# Mutations in a minibinder against a DUF4174 domain protein

The binder covered a surface of helices and loops on a DUF4174 domain-containing protein from Rhodobacterales, where exposed hydrophobic side chains lay among charged ones. All structures and outcomes here were computed, and none was tested experimentally.

Target sequence: MRRVATLVTALTLAGVPLAADTFRDLPAGLAGLDAHRWQHRPVVLFAPSPDDPAYRAQMAALRSGGAGLAERDIVVLSDTAPDADGTLRARFAPEGFLAVLVGKDGGVKLRSEEPLALRTLFDTIDAMPMRRQEMRAP

Starting binder, 67 residues: MTKEERELAELARALPGMRANFERQAARRRARGEVKGKSKEEIEEEKREFIKFGLREYRKSQRERPY

A model of the two together, with the target as the first chain:
Amino acid sequence: MRRVATLVTALTLAGVPLAADTFRDLPAGLAGLDAHRWQHRPVVLFAPSPDDPAYRAQMAALRSGGAGLAERDIVVLSDTAPDADGTLRARFAPEGFLAVLVGKDGGVKLRSEEPLALRTLFDTIDAMPMRRQEMRAP
Amino acid sequence: MTKEERELAELARALPGMRANFERQAARRRARGEVKGKSKEEIEEEKREFIKFGLREYRKSQRERPY
């Protein structure tokens, strides 16, 4: 009597809303960034290639953020292909790696040519009046 | 088109998003068990105050960062 069931069980966490959309490519035009207004806090990353050391360091720091990104409504929008489209890239005018934090109001809150520490990113967001209201709203 | 007319149009575009943000934060509070027994009227007042705060911060940001 032999019942060999090779059970390849993928444990699926049912009912968890996803953070799968947290990391995305930067849309080609301004309308793509405007769609995040009041919904998210974009972290926009420009790099000369996907292999840029500053870009890879920034992505590693952000990936270590876990649920903290989603809790703050952060979306990470990457443009690592400078030849593909010029609209947002031309507007921010990166000279290599550039990280930009955009608030829910559409305003630029941080701009850095070096990777942002995760703590700097979270502390900056958590000090924003709207974030404080979100955390303390009755 | 004047600067004031552009600002008014921009605010009108922003109101649906501000309401959606309130609903998202309220849903998170409910999922954490932080909201119990609030009447519909209490929730609507909280929404109005949340939106009023967002508009105030938006107008402040526009004055501090002209084009």

The binder's second helix approached the target's Gln39, Asp73 and Lys104, its third lay against Pro129 and Gln133, and both reached Trp38. Each round made one mutation in the template, the best binder up to that point.

## Arginine in place of Gln25

Arginine in place of Gln25, in the second helix, left predicted binding unchanged, and the template was retained. Glutamine had hydrogen-bonded to the target's Asp73. Arginine formed salt bridges with Glu71, Asp73 and Glu134, but nearby positive charges on the target's Lys104 and Arg131 may have offset them.

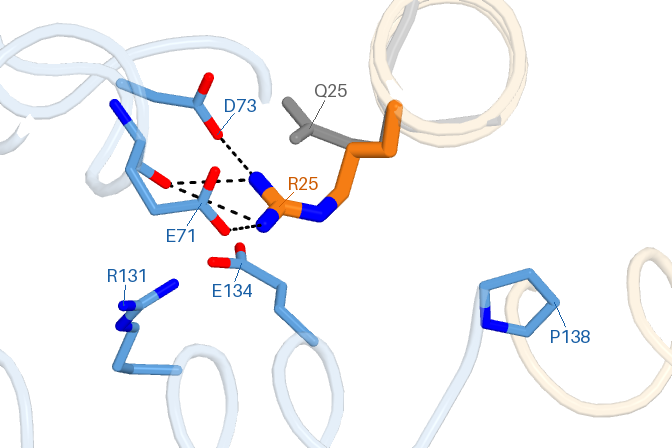
Arginine (orange) in place of Gln25 (gray, overlaid on the new pose), with target residues including Glu71, Asp73 and Glu134 in blue. Throughout, dashed lines are the polar contacts of just the one model drawn; the description keeps to bonds found in a majority of the models.

## Tyrosine in place of Gly54

Tyrosine in place of Gly54, in the third helix, improved predicted binding and entered the template. Glycine had only grazed the target's Trp38 and Met130. The binder shifted and the ring settled against Met130, probably filling an empty hydrophobic space.

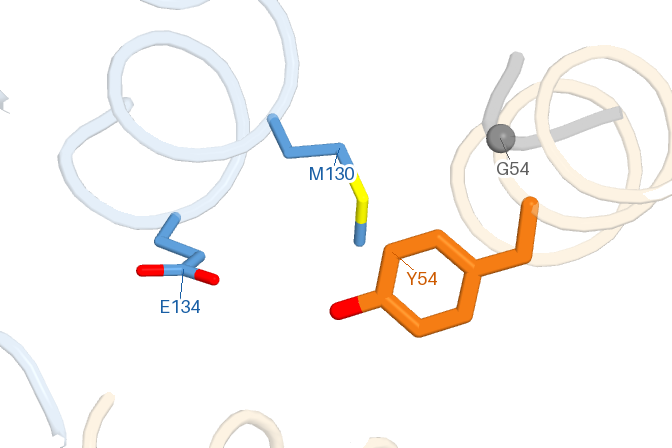
Tyrosine in place of Gly54, with the target's Met130 and Glu134.

## Isoleucine in place of Asn21

Isoleucine in place of Asn21, in the second helix, gave a far poorer predicted binder and was discarded. Asparagine had rested against the target's Trp38 and hydrogen-bonded to Lys104. Isoleucine's side chain cannot make that bond, but the mutant could not be placed reliably, so the cause remained uncertain.

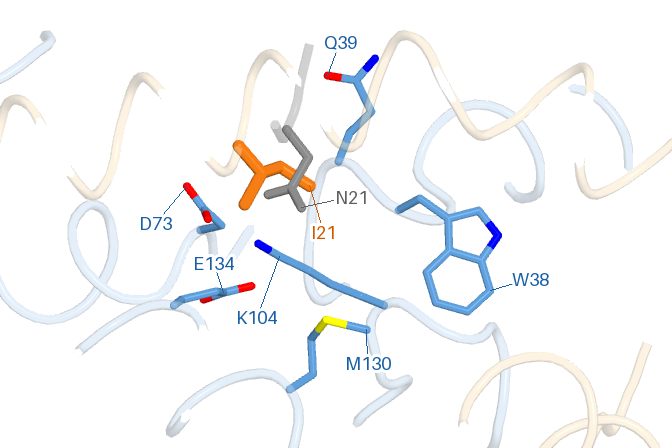
Isoleucine in place of Asn21, with target residues including Trp38 and Lys104.

## Tyrosine in place of Arg28

Tyrosine in place of Arg28, in the second helix, caused a large predicted loss and was dropped. Arginine had formed a salt bridge with the target's Asp73 and hydrogen bonds to the backbone of Ala70 and Glu71. In a shifted pose, tyrosine kept the Ala70 bond and reached Val16, which apparently could not replace the charge pairing.

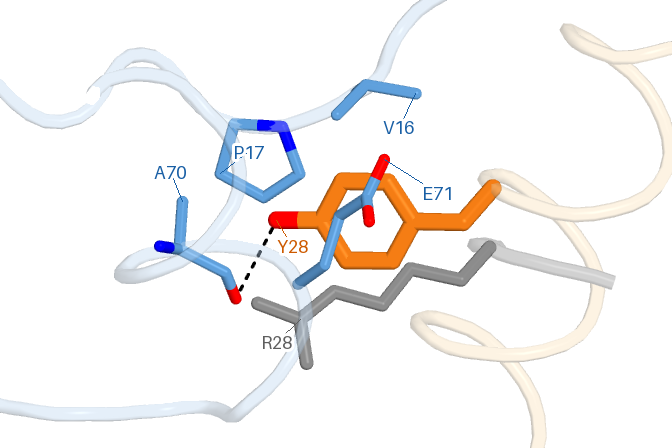
Tyrosine in place of an overlaid Arg28, with the target's Val16, Ala70 and Glu71.

## Tyrosine in place of Phe53

Tyrosine in place of Phe53, in the third helix, was predicted to destabilize the complex and was not kept. Phenylalanine had lain against the target's Pro129, Met130 and Gln133. Tyrosine hydrogen-bonded to the Met130 backbone but left Pro129 as the binder moved, suggesting that its hydroxyl disturbed the packing.

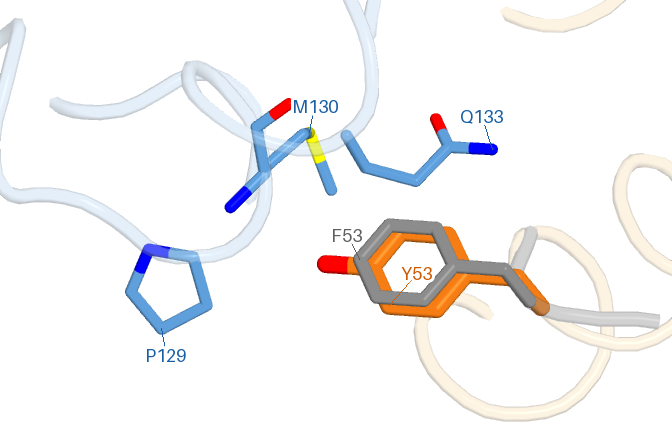
Tyrosine in place of Phe53, with the target's Pro129, Met130 and Gln133.

## Tryptophan in place of Asn21

With tryptophan in place of Asn21, the binder was expected to be weaker, so asparagine stayed. The ring met the target's Met130 and Glu134, the bond to Lys104 disappeared, and the binder's Tyr54 slid off Met130. Together with isoleucine, this suggested a need for a small polar residue here.

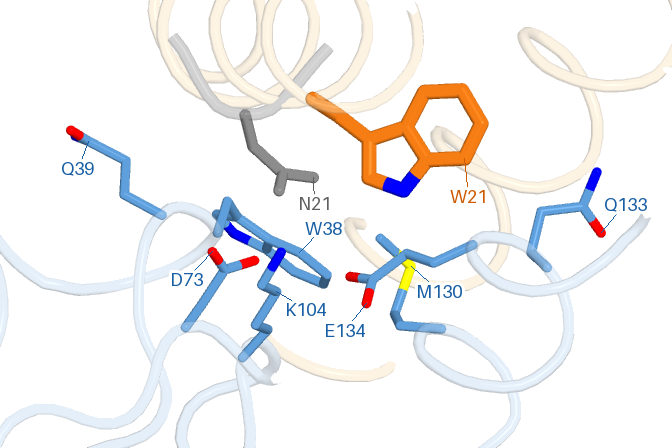
Tryptophan in place of Asn21, with target residues including Lys104, Met130 and Glu134.

## Glutamine in place of Ser61

Glutamine in place of Ser61, in the third helix, reduced predicted binding and was set aside. Serine had hydrogen-bonded to the target's Arg37 and touched Trp38. Glutamine, perhaps too long for that space, lay against Asp105 instead, and the pose changed.

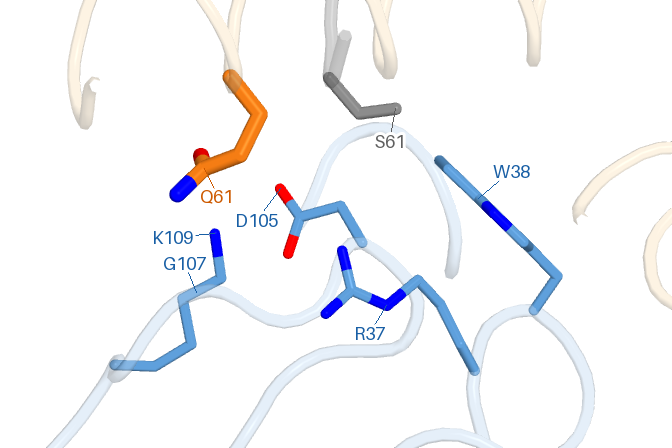
Glutamine in place of Ser61, with target residues including Arg37, Trp38 and Asp105.

## Leucine in place of Glu46

Leucine in place of Glu46, in the third helix, was predicted to stabilize the complex and joined the template. Glutamate had only brushed the target's Arg136, whereas leucine met the nonpolar ring of Pro138. The binder also shifted, and its terminal Tyr67 gained a backbone hydrogen bond with the target's Gly106. Either change could have helped.

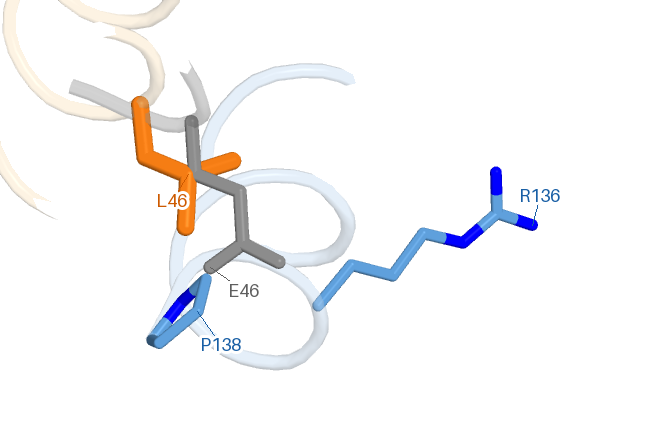
Leucine in place of Glu46, with the target's Arg136 and Pro138.

## Leucine in place of Tyr58

Leucine in place of Tyr58, in the third helix, gave a poorer predicted binder and was rejected. Both side chains contacted the target's Trp38, but a flat ring may have covered it better. The binder's Ser61 also left Trp38, and Tyr67 lost a hydrogen bond to the target's Arg91.

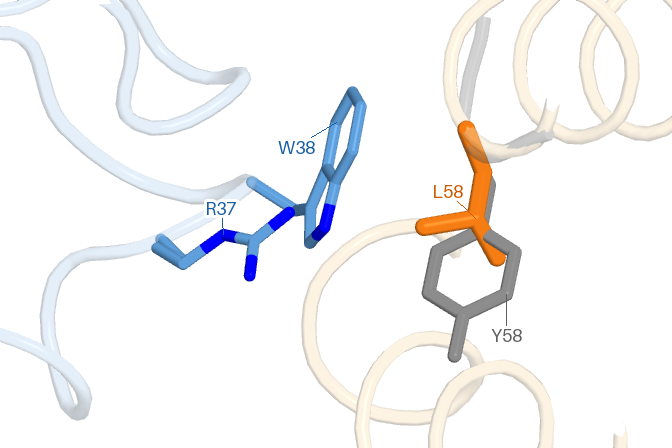
Leucine in place of Tyr58, with the target's Arg37 and Trp38.

## Alanine in place of Gly17

Alanine in place of Gly17, in the second helix, produced a predicted loss, so glycine remained. Glycine had scarcely contacted the target's Trp38 and Gln39. The added methyl met Gln39 while the binder's Tyr67 lost contacts with the target's Leu30, Asp34 and Arg91, possibly because the helix had little clearance.

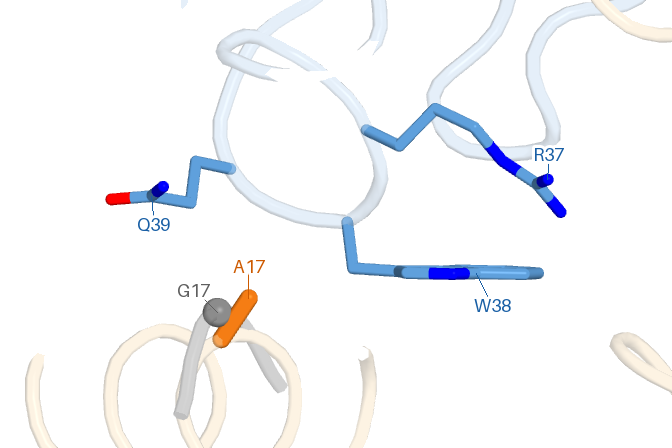
Alanine in place of Gly17, with the target's Arg37, Trp38 and Gln39.

## Glycine in place of Gln25

Glycine in place of Gln25 sharply reduced predicted binding and was discarded. Contacts with the target's Asp73 and Glu134 vanished, and the binder shifted. Since arginine had been tolerated, the position seemed to need a long hydrogen-bond donor, although glycine may also have loosened the helix.

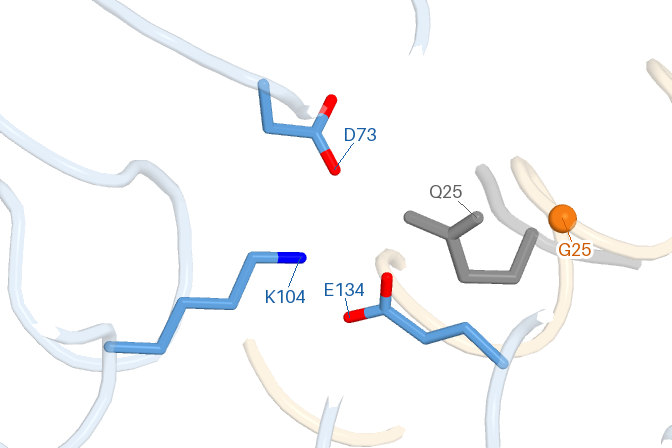
Glycine in place of Gln25, with the target's Asp73, Lys104 and Glu134.

## Valine in place of Phe53

Valine in place of Phe53 was expected to give a stronger binder and was carried forward. It retained contact with the target's Pro129, Met130 and Gln133, while the binder's Tyr54 gained a hydrogen bond to the target's Glu134. Given the earlier tyrosine result, a compact nonpolar group probably let the helix seat better.

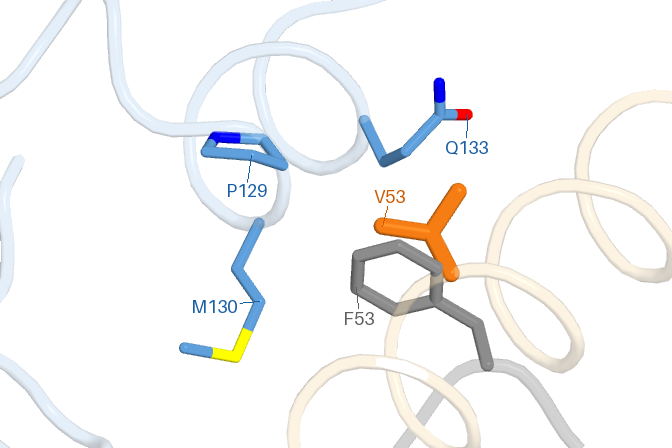
Valine in place of Phe53, with the target's Pro129, Met130 and Gln133.

## Alanine in place of Gly17, on the updated template

Alanine in place of Gly17, now alongside Val53, reduced predicted binding and was not adopted. The methyl met the target's Trp38, which glycine had only skimmed, and the binder's Asn21 lost contact with the target's Gln39. Crowding was again a plausible cause.

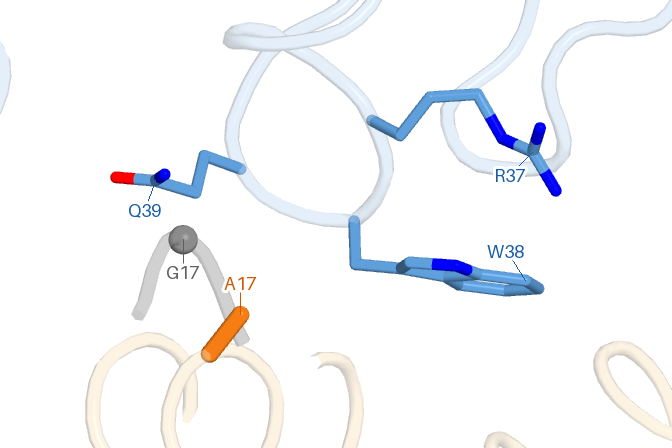
Alanine in place of Gly17, with the target's Arg37, Trp38 and Gln39.

## Tyrosine in place of Arg29

Tyrosine in place of Arg29, in the second helix, brought a predicted gain and became part of the template. Arginine had hardly reached the target's Pro138. The ring rested on Ala137, a nonpolar contact that may have outweighed the binder's Leu46 leaving Pro138.

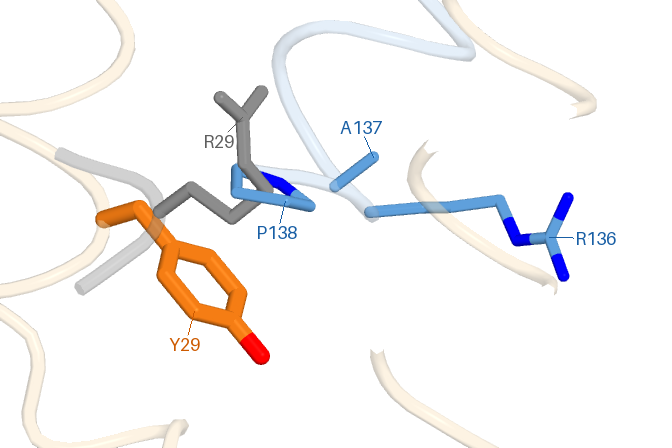
Tyrosine in place of Arg29, with the target's Arg136, Ala137 and Pro138.

## Leucine in place of Phe50

Leucine in place of Phe50, in the third helix, left predicted binding about the same, so phenylalanine stayed. Leucine preserved contact with the target's Gln133 and added Glu134, suggesting that an aromatic ring was unnecessary.

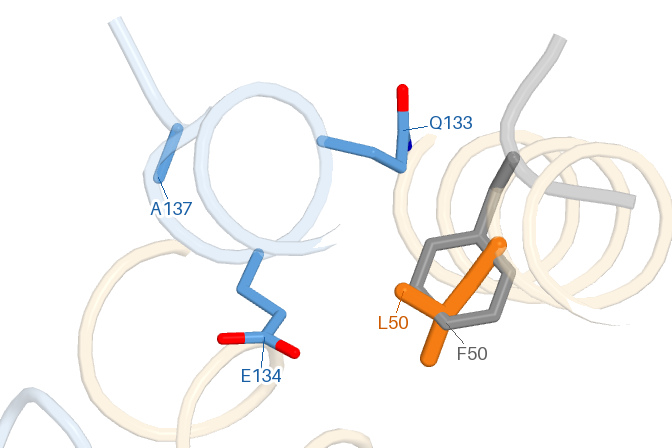
Leucine in place of Phe50, with the target's Gln133, Glu134 and Ala137.

## Asparagine in place of Gly17

Asparagine in place of Gly17 was predicted to destabilize the complex and was not retained. Unlike glycine, it hydrogen-bonded to the target's Gln39 and the backbone of Ala35 and Arg37. These added contacts did not explain the loss, though the alanine results also pointed to limited room.

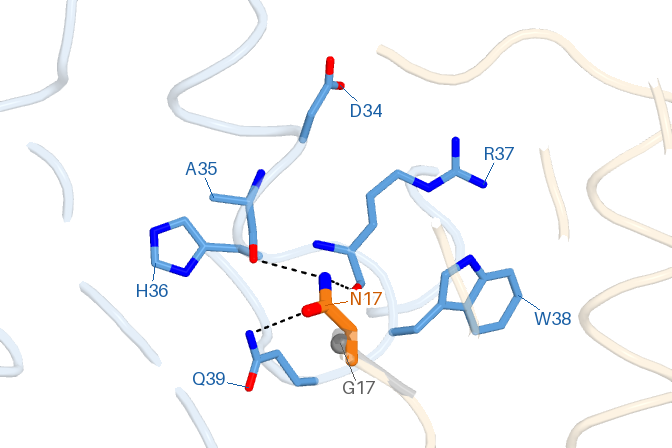
Asparagine in place of Gly17, with target residues including Ala35, Arg37 and Gln39.

## The resulting design

The best design carried Tyr29, Leu46, Val53 and Tyr54. It was a far better predicted binder than the starting sequence, with a confidently modelled interface.

Final binder: MTKEERELAELARALPGMRANFERQAARYRARGEVKGKSKEEIEELKREFIKVYLREYRKSQRERPY

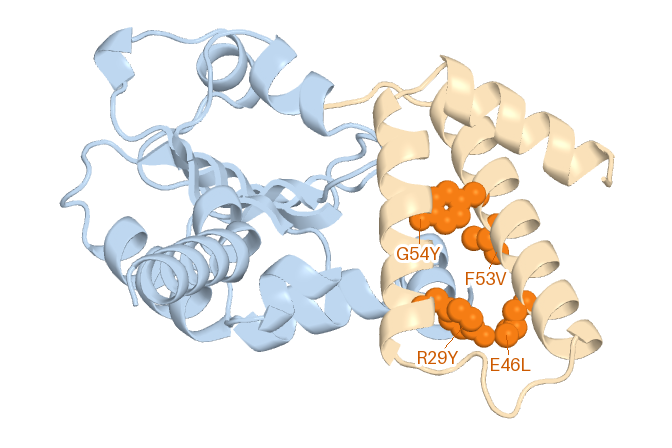
The final complex, with the target pale blue, the binder pale orange and the mutated side chains as orange spheres.

## What the predictions favored

Facing the target's Asp73 and Lys104, the predictions favored polar binder residues: asparagine at 21, glutamine or arginine at 25, and arginine at 28. Along the target's stretch from Pro129 to Pro138, they favored hydrophobic packing, with compact valine at 53, tyrosine at 54 and 29, leucine at 46, and phenylalanine or leucine at 50. Near the target's Trp38, they preferred glycine at 17, tyrosine at 58 and serine at 61. The binder's Tyr67 also contacted the target's Leu30, Asp34 and Phe92, but was never varied.

The changes to avoid were hydrophobic replacements at 21 or 28, removal of the side chain at 25, loss of the ring at 58, and added bulk at 17, 53 or 61, even where it brought new hydrogen bonds.